# Reshaping a minibinder against N-formylglutamate amidohydrolase

The starting design is a helical minibinder of 85 residues, modelled against a largely loop-lined surface of N-formylglutamate amidohydrolase from Pirellulaceae. Every structure and binding outcome here is computed, with no measurement behind it.

Target sequence: MTSPEWLITCEHGGNLVPKPFQSHFATPGAARALNSHRGYDPGALEAATQFAKAQVAELISSETTRLLVDLNRSQDNPGLYSPFTSNLSASQRATLLDDWYYPYRKQVEGELRSRIQSAGCVVHLSIHTFTPRFKGTWRPIDVGFLFDPVRAGEAAFCQAWLSDVKRKHPRVRAVANQPYAGTDDGFTTALRQKFADSNYLGIEVEISHRFWKRSPQSQKNIVRALLETIPPH

Starting binder sequence: MLSDKELFELMVKLGKLESDPKLNFNPTKELKKKRYKLIEEILGLDEDFDELYDDFVEYLEDNYGDQELGYDKLFEVFKKWRKSR

A model of the two together, with the target as the first chain:
């Protein structure tokens, strides 16, 4: 039986292309993109599975490539689709949304409503990995907790988590709201529009993909450090 | 063919633009035009810019994952890395 106060999700867990759309990804360039961070979050599904096991939480994940449709973007975001799907017909886009986009997002929303009804407040951890970008300087981070700073519950939870990481694992560079703001367009941002701060803490956990690239032990160590420091809820 | 400086500045410009929350959330016509102009410039290069960018970031992660580099040092590292390829 899973704990009702936690939900773990992973929107970019794999790089599968559904059969009806495979011809759009049939080039060597598409293969390279699918196998890179552009196609999915390497290591994120493995990390999400560990979070779910440790918290005895339900995991909802997708292995459909973000290059088909990005489950972590709103419908009005131009980044919802990729160059590989630029020529889809209106009918094909409707099918894509009906079969892969809406079912995932509605499943997560429904689970949140049910858990809020039974537990009152749910902490939602959306697990991602990232490749850093630089803006003229190189400032590497290991982990970002992405949250909405004006939601007191999220702020308190994430500040406690950051503090415990710094105290217990000082070599881990954990930061708030990097590489992106927690209020940028994303699934947790959309869910905050539906659920009040008193009922829903929506947090994206962004782990540098370098831990996945190094070794299975490196990934285990960073995930353990995060699990050992997660605040009580 | 772009100089090392010009290519590096293009990488910096891309990083700044990709991190702009307005581009990811209700972008204005001006931001869309700016992005498209940058994409056109990148597509006109003789190199696969996305692959080059990702390779350099990977190099930084492997060799400078525990260090911060200011602008001047980062550019020096870029030039050195590019020459050794």
């Amino acid at each position: 039986m899973t704990s009702p106060e936690w939900l773990i999700t992973c929107e970019h867990g794999g790089n599968l292309v559904p059969k009806p759309f495979q011809s759009h990804f049939a080039t060597p360039g598409a293969a390279r993109a699918l196998n890179s961070h552009r196609g999915y979050d390497p290591g994120a599904l493995e990390a999400a599975t560990q979070f779910a096991k440790a918290q005895v939480a339900e995991l909802i994940s997708s292995e459909t490539t973000r290059l088909l449709v990005d489950l972590n973007r709103s419908q009005d975001n131009p980044g919802l689709y990729s160059p590989f799907t630029s020529n889809l017909s209106a009918s094909q886009r409707a099918t894509l949304l009906d079969d892969w986009y809406y079912p995932y997002r509605k499943q997560v929303e429904g689970e949140l409503r049910s858990r809020i009804q039974s537990a009152g407040c749910v902490v939602h951890l959306s697990i991602h990995t990232f490749t850093p970008r630089f803006k003229g300087t190189w400032r590497p981070i290991d982990v970002g907790f992405l949250f909405d700073p004006v939601r007191a519950g999220e702020a308190a939870f994430c500040q406690a988590w950051l503090s415990d990481v710094k105290r217990k694992h000082p070599r881990v560079r954990a930061v708030a709201n990097q590489p992106y703001a927690g209020t940028d367009d994303g699934f947790t941002t959309a869910l905050r529009q539906k659920f009040a701060d008193s009922n829903y803490l929506g947090i994206e956990v962004e782990i540098s993909h370098r831990f996945w690239k190094r070794s299975p032990q490196s990934q285990k160590n960073i995930v353990r450090a995060l699990l050992e420091t997660i605040p009580p809820h | 063919m772009l100089s090392d400086k010009e290519l590096f500045e293009l990488m910096v410009k891309l990083g700044k633009l990709e991190s702009d929350p307005k581009l990811n959330f209700n972008p204005t016509k001006e931001l869309k035009k700016k992005r498209y102009k940058l994409i056109e410039e990148i597509l006109g290069l003789d190199e696969d810019f996305d692959e080059l960018y990702d390779d350099f970031v990977e190099y930084l992660e492997d060799n400078y994952g525990d260090q911060e580099l200011g602008y001047d040092k980062l550019f020096e590292v870029f030039k050195k890395w590019r020459k050794s390829r």

The binder gathers Phe8, Met11, Val12, Tyr53, Phe56, Val57 and Leu74 around target Phe134, while its Val57, Leu60, Leu69 and Leu74 help enclose target Trp138. Binder Glu18 and Asp50 form salt bridges with target Arg133 and Arg38, respectively. Binder Phe25 rests against target Asp185, and binder Pro27 against target Pro78. All the changes below are made in the binder.

## Glu58Arg

Does Glu58Arg weaken the interaction between binder and target?

Yes, it is predicted to weaken it greatly, and the starting design remains the running best. Glu58, on binder helix 4, only grazes target Lys213, and the mutant cannot be placed reliably on the target. A positive side chain beside that lysine may turn a mild attraction into repulsion.

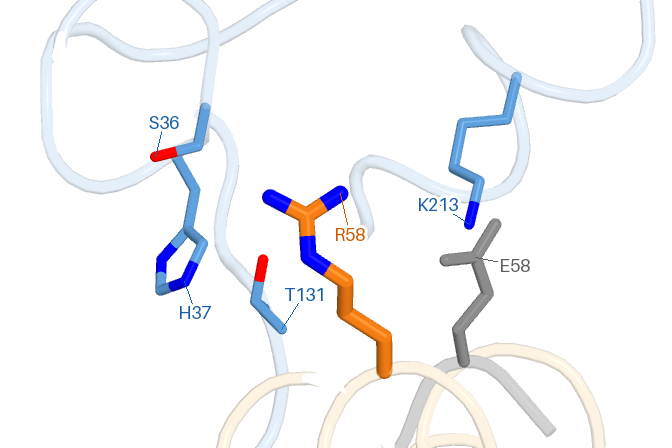
Glu58Arg on the earlier pose, with the old side chain gray, the new one orange, and target Ser36, His37, Thr131 and Lys213 blue. Dashes in these pictures mark polar contacts in a single prediction; the text goes by what most predictions agree on, which may be fewer bonds.

## Glu68Leu

Does Glu68Leu leave the binder binding better or worse than the running best?

Far worse, by prediction, so the change is dropped. Glu68 lies in a binder loop against target Arg139, and with leucine there no dependable binding arrangement emerges. An acid probably suits this positively charged neighbor better than a hydrocarbon does.

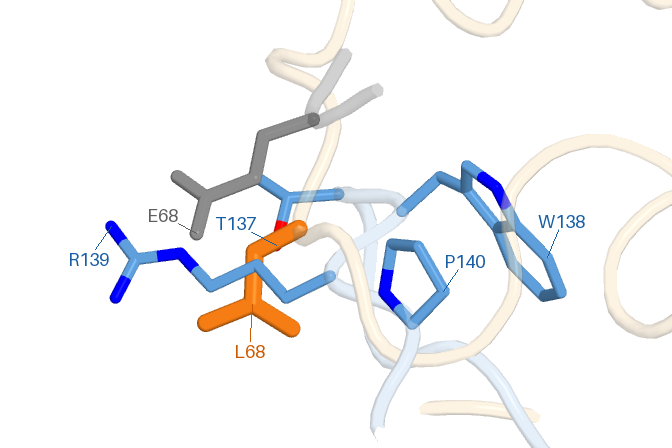
Glu68Leu on the earlier pose, beside target Thr137, Trp138, Arg139 and Pro140.

## Glu18Asp, Ser19Thr, Tyr64Phe and Tyr71Asn

Is the mutant with Glu18Asp, Ser19Thr, Tyr64Phe and Tyr71Asn a tighter or looser binder than the running best?

It is predicted to be much looser and is set aside. On binder helix 1, Glu18 pairs with target Arg133 and Ser19 touches target Lys135. Binder Tyr64, in a loop, has a backbone hydrogen bond with target Trp138, and Tyr71 on helix 5 covers target Gly136. Shortening the acid or removing the ring at 71 could cost contacts, but the mutant's placement is uncertain and no single change can be blamed.

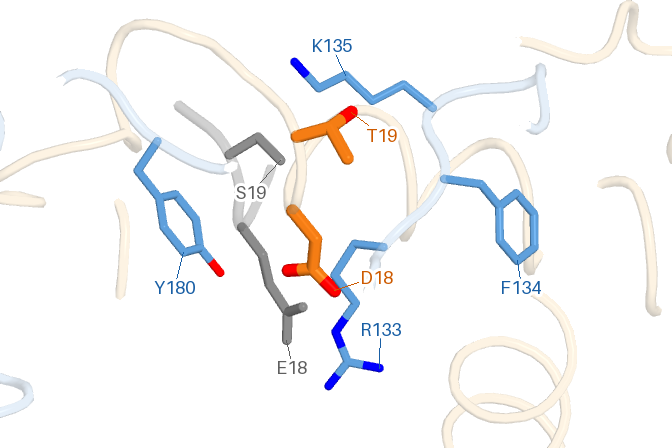
Glu18Asp and Ser19Thr on the earlier pose, near target Arg133, Phe134, Lys135 and Tyr180.

## Val12Ile, Gly15Ala, Glu58Asp and Glu61Tyr

How do Val12Ile, Gly15Ala, Glu58Asp and Glu61Tyr together affect affinity?

Predicted affinity falls sharply, and none is kept. Val12 and Gly15 on binder helix 1 face target Phe134 and Lys135. On helix 4, Glu58 lies near target Lys213, and Glu61 meets target Pro132, Trp138 and Arg210. Added bulk or the lost charge at 61 might be responsible, though the mutant yields no trustworthy complex to inspect.

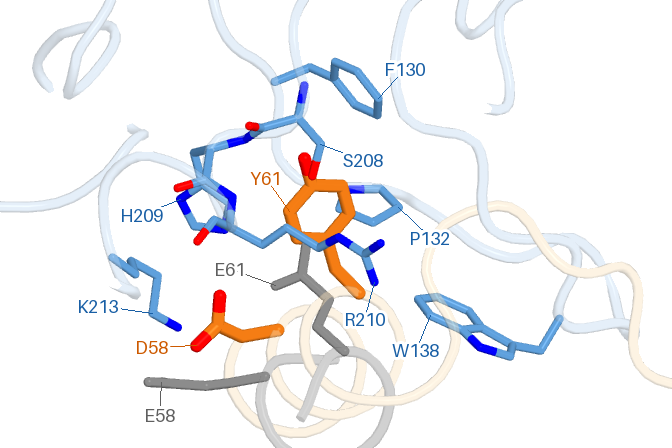
Glu61Tyr and Glu58Asp on the earlier pose, with target residues including Pro132, Trp138, Arg210 and Lys213.

## Lys29Pro

Does Lys29Pro weaken the interaction?

No, the modelled interaction tightens, and this mutant becomes the running best. Neither side chain at this position in binder helix 3 keeps contact with the target, so contacts do not explain the gain. Proline often fits the start of a helix and may steady the backbone here.

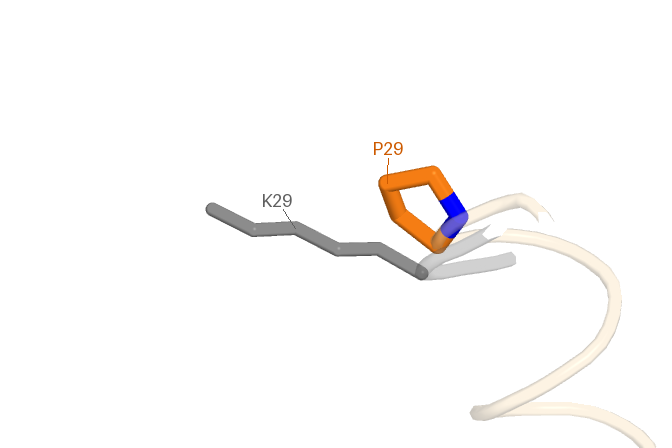
Lys29Pro, with no target residue close enough to draw.

## Lys32Phe

Does the Lys32Phe mutant bind the target better or worse than the running best?

Far better, according to the prediction, and Phe32 joins Pro29 in the running best. The lysine on binder helix 3 has no lasting partner, whereas the phenyl ring lies across target Pro78, Gly79, Tyr81, Ser82 and Pro83. Aromatic rings pack well against prolines, so covering this loop plausibly supplies a new anchor.

The binder also shifts. Its Phe25 gains target Arg73 and Tyr180, and its Glu18 trades the salt bridge with target Arg133 for a hydrogen bond to target His37. Binder Asn24 loses its backbone hydrogen bond with target Asn77.

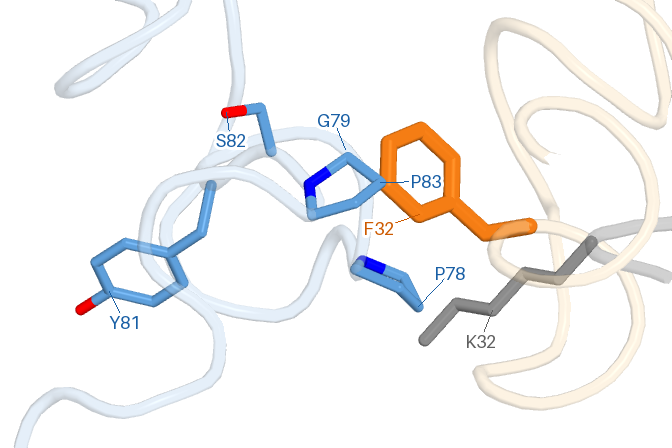
Lys32Phe with the old binder laid onto the new pose, beside target Pro78, Gly79, Tyr81, Ser82 and Pro83.

## Leu17Ile

Relative to the running best, is the Leu17Ile mutant tighter or looser?

It is computed to be looser, so leucine stays. Neither residue holds onto the target from this spot on binder helix 1. Elsewhere, binder Glu40 loses a salt bridge with target Arg32, while binder Ile39 and Tyr71 gain contacts. These mixed shifts give no clear explanation, though isoleucine's branching near the backbone may suit the helix less well.

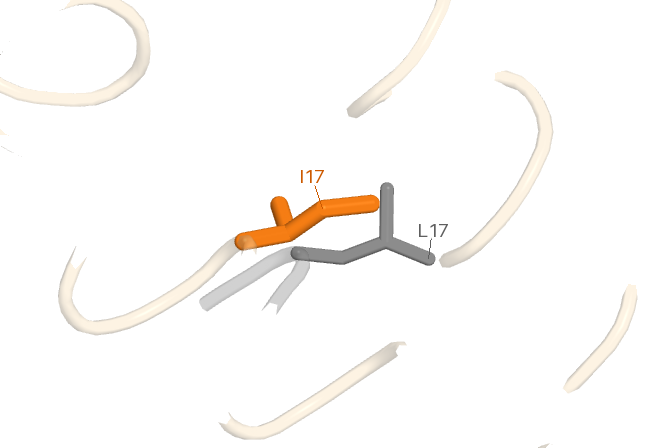
Leu17Ile, with no target residue within drawing range.

## Tyr36Trp

What effect does Tyr36Trp have on affinity?

There is no discernible effect on predicted affinity, and the running best keeps tyrosine. On binder helix 3, Tyr36 already rests on target Pro83 and Phe84. Tryptophan retains both and reaches target Ala33, Arg38 and Leu67, while binder Glu18 regains its salt bridge with target Arg133. A wider footprint does not by itself improve a design.

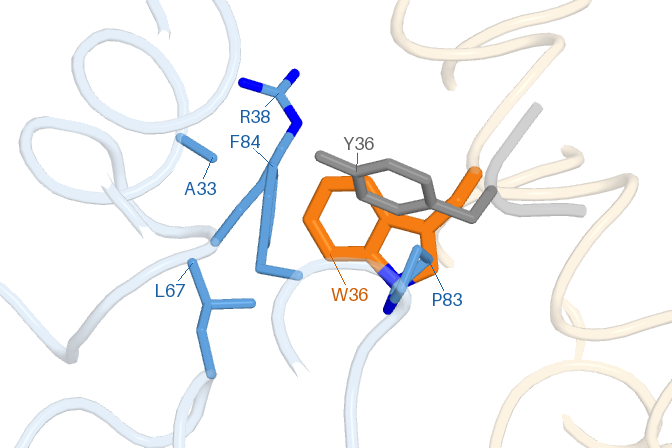
Tyr36Trp among target Ala33, Arg38, Leu67, Pro83 and Phe84.

## Glu18Asn, Phe25Val, Tyr53Glu and Glu68Ala

Do Glu18Asn, Phe25Val, Tyr53Glu and Glu68Ala weaken the interaction?

Yes, the predicted loss is large, and all four are discarded. On binder helix 1, Asn18 gives up the glutamate's bonds to target His37 and Arg38. On helix 2, Phe25 spans target Arg73, Tyr180, Asp184 and Asp185, but valine merely brushes Asp184. On helix 4, Glu53 forms a salt bridge with target Arg133 yet loses the tyrosine's packing and hydrogen bond with target Phe134. In the loop, Ala68 scarcely reaches target Arg139. Every change sacrifices something, and their shares cannot be separated.

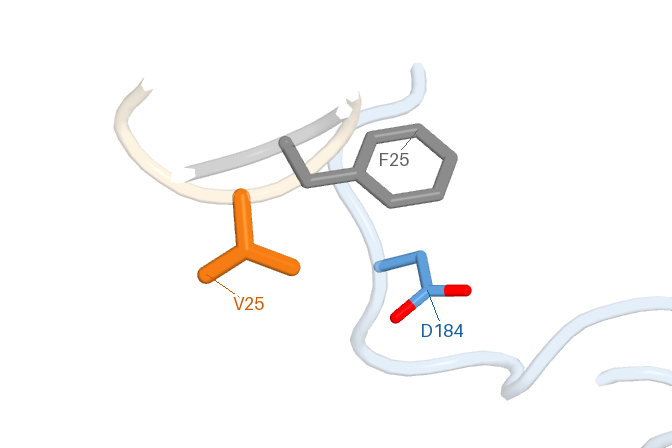
Phe25Val near target Asp184, with the old binder laid onto the new pose.

## Pro29Tyr, Asp50Trp, Gly65Met and Leu69Thr

With Pro29Tyr, Asp50Trp, Gly65Met and Leu69Thr, is binding better or worse?

It is expected to be far worse, leaving the running best unchanged. Pro29 on binder helix 3 now touches target Pro78, and Asp50 on helix 4 bridges target Arg38 and Arg133. Binder loop residues Gly65 and Leu69 make backbone hydrogen bonds with target Arg173 and Trp138, respectively. The mutant finds no convincing position, and a bulky neutral ring between two arginines is only one possible cause.

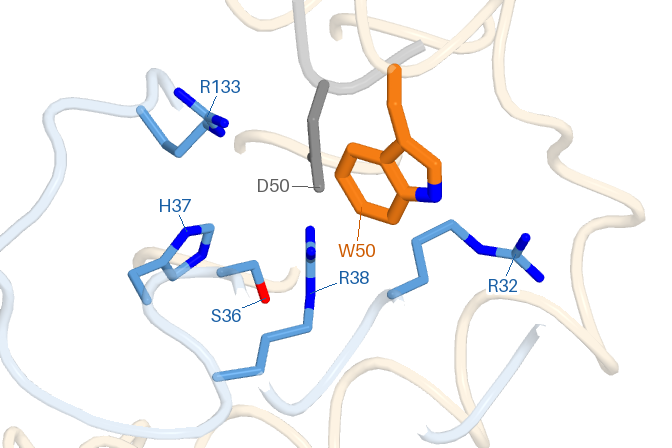
Asp50Trp on the earlier pose, with target Arg32, Ser36, His37, Arg38 and Arg133.

## Tyr36Trp, Asp46Val, Gly65Pro and Val77Ala

Is the mutant combining Tyr36Trp, Asp46Val, Gly65Pro and Val77Ala tighter or looser than the running best?

Tighter, as modelled, and all four changes carry forward. Binder Trp36 again adds target Ala33, Arg38 and Leu67 to its partners. Binder positions 46, in a loop, and 77, on helix 5, have no persistent target contact before or after, and Pro65 loses the loop's hydrogen bond with target Arg173.

Since Tyr36Trp alone makes little difference, the gain seems to need at least one of the others, perhaps through an altered loop shape. The contacts do not reveal which.

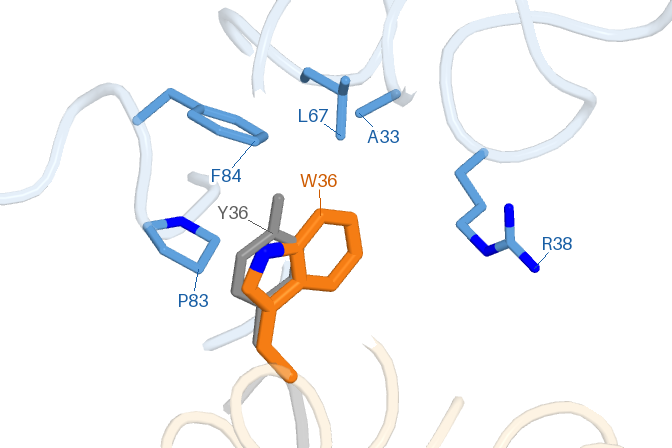
Tyr36Trp in the combined mutant, with target Ala33, Arg38, Leu67, Pro83 and Phe84.

## Ile39Val, Leu43Thr, Glu51Asp and Glu61Lys

What happens to affinity with Ile39Val, Leu43Thr, Glu51Asp and Glu61Lys?

Computed affinity decreases, and the set is dropped. On binder helix 3, Val39 still meets target Arg38, but Thr43 largely loses the leucine's contact with it. On helix 4, Asp51 gains a salt bridge with target Lys213. Binder Lys61 exchanges the glutamate's bridges to target Arg173 and Arg210 for one to target Asp142, bringing its positive charge close to Arg210. That repulsion and the thinner packing may outweigh the new pairings.

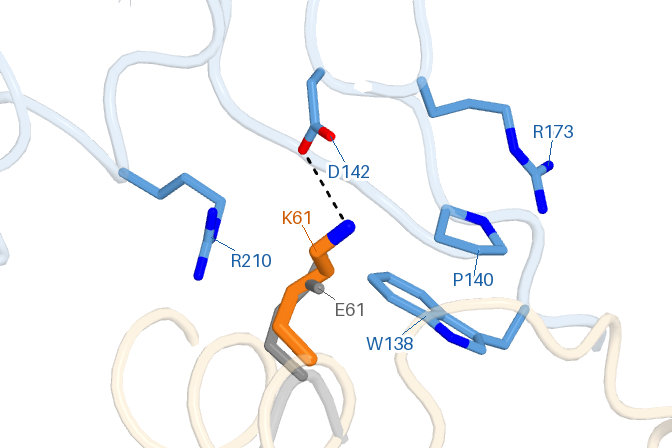
Glu61Lys beside target Trp138, Pro140, Asp142, Arg173 and Arg210.

## Gly70Leu

Does Gly70Leu weaken the binder's interaction with the target?

Yes, it severely weakens the predicted interaction, so glycine remains. This binder loop residue skims target Gly136 and Thr137. Leucine establishes no regular contact, and nearby binder Glu68 stops packing against target Arg139. The loop may depend on glycine's small size or its unusual range of backbone angles.

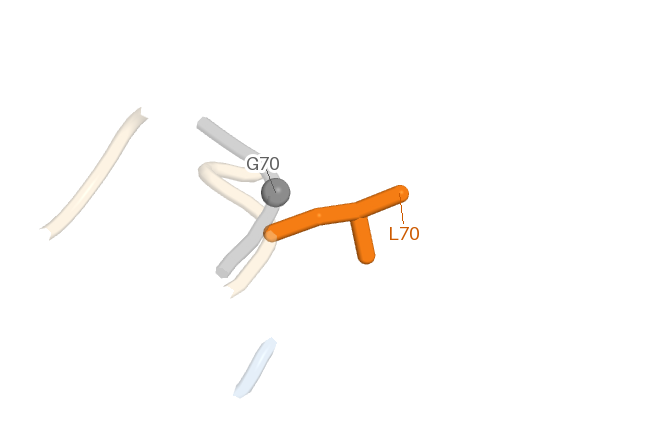
Gly70Leu with the old binder laid onto the new pose and no target residue near enough to draw.

## Asp50Leu

Does Asp50Leu leave binding better or worse than in the running best?

Much worse, by prediction, and aspartate is retained. From binder helix 4, Asp50 pairs with both target Arg38 and Arg133. Leucine still touches Arg38 but can form neither salt bridge, and binder Phe8, Val12 and Glu18 also lose contacts. The site appears to need the negative charge, and new contacts from binder Asn24 and Phe25 do not compensate.

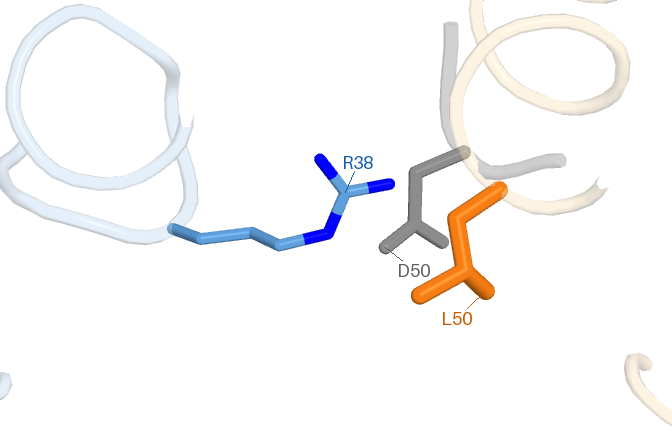
Asp50Leu beside target Arg38, with the old binder laid onto the new pose.

## Leu60Phe

Compared with the running best, is the Leu60Phe mutant a tighter or looser binder?

It is predicted to be far looser and is not kept. Leu60 on binder helix 4 sits against target Trp138. Phenylalanine reaches target Phe134 as well, but binder Phe8, Met11 and Val12 all lose their hold on that ring. The larger side chain probably crowds a pocket that is already well filled.

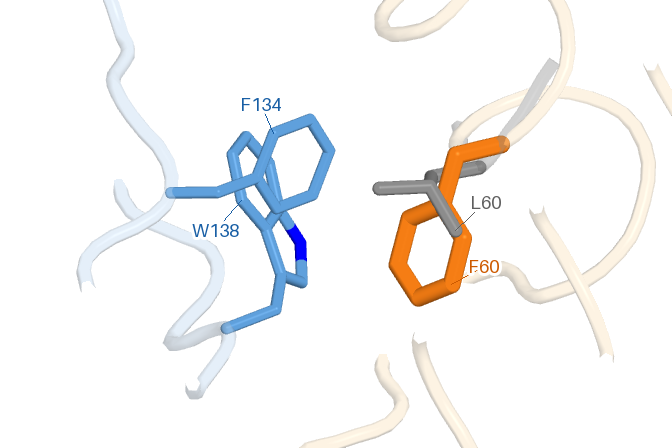
Leu60Phe with target Phe134 and Trp138.

## Leu38Phe, Leu43Phe, Val46Gly and Asp55Ala

How does affinity respond to Leu38Phe, Leu43Phe, Val46Gly and Asp55Ala?

Modelled affinity decreases, and the running best stands. On binder helix 3, Phe43 extends beyond target Arg38 to target Gly29, Arg32 and Ala33, and loop residue Gly46 adds a backbone hydrogen bond to that Arg32. Binder positions 38 and 55, on helices 3 and 4, remain without regular target partners. Meanwhile, binder Pro27 leaves target Pro78 and the salt bridges of helix 4 rearrange. These contacts do not single out a cause.

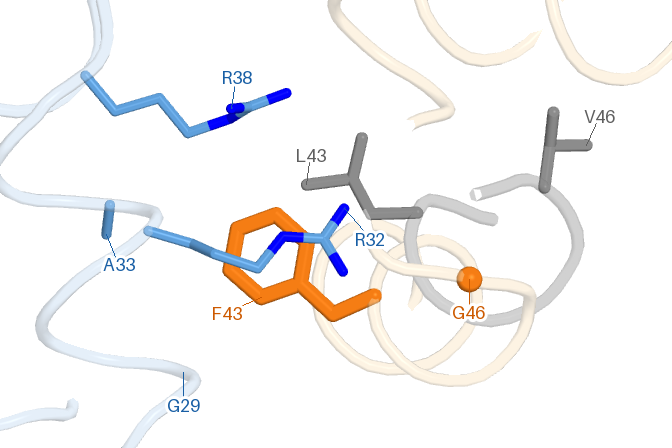
Leu43Phe and Val46Gly near target Gly29, Arg32, Ala33 and Arg38.

## Lys29Pro, Lys32Phe, Tyr36Trp, Asp46Val, Gly65Pro and Val77Ala together

The best design overall carries these six changes. It is predicted to bind far better than the start, with a confidently modelled interface.

Final binder sequence: MLSDKELFELMVKLGKLESDPKLNFNPTPELFKKRWKLIEEILGLVEDFDELYDDFVEYLEDNYPDQELGYDKLFEAFKKWRKSR

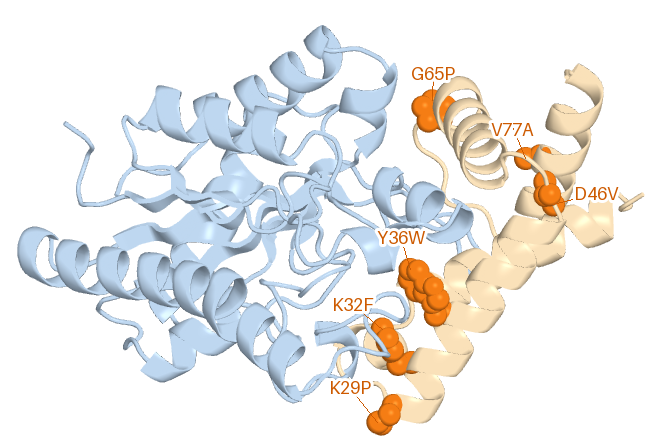
The whole final complex, with the target pale blue, the binder pale orange and the side chains that differ from the start as orange spheres.

## What does this target want from a binder?

The predictions favor a closely fitted nonpolar cradle for target Phe134 and Trp138, built from binder Phe8, Met11, Val12, Tyr53, Phe56, Val57, Leu60, Leu69 and Leu74. They also favor an aromatic ring at binder position 32 against the target loop around Pro78, the largest gain from a single change, and proline at 29. Binder Phe25 and either tyrosine or tryptophan at 36 extend the packing.

Around these patches the target is rich in arginine and lysine, and the predictions favor acids facing them. Single changes support this at binder Asp50, Glu58 and Glu68, while the case for Glu18 and Glu61 rests on contacts and grouped changes.

In the binder, the predictions argue against a positive charge at 58, leucine in place of the acids at 50 and 68, extra bulk at Leu60 or Gly70, and isoleucine at 17. They favor keeping the existing cradle and charge pairs intact over simply adding contacts.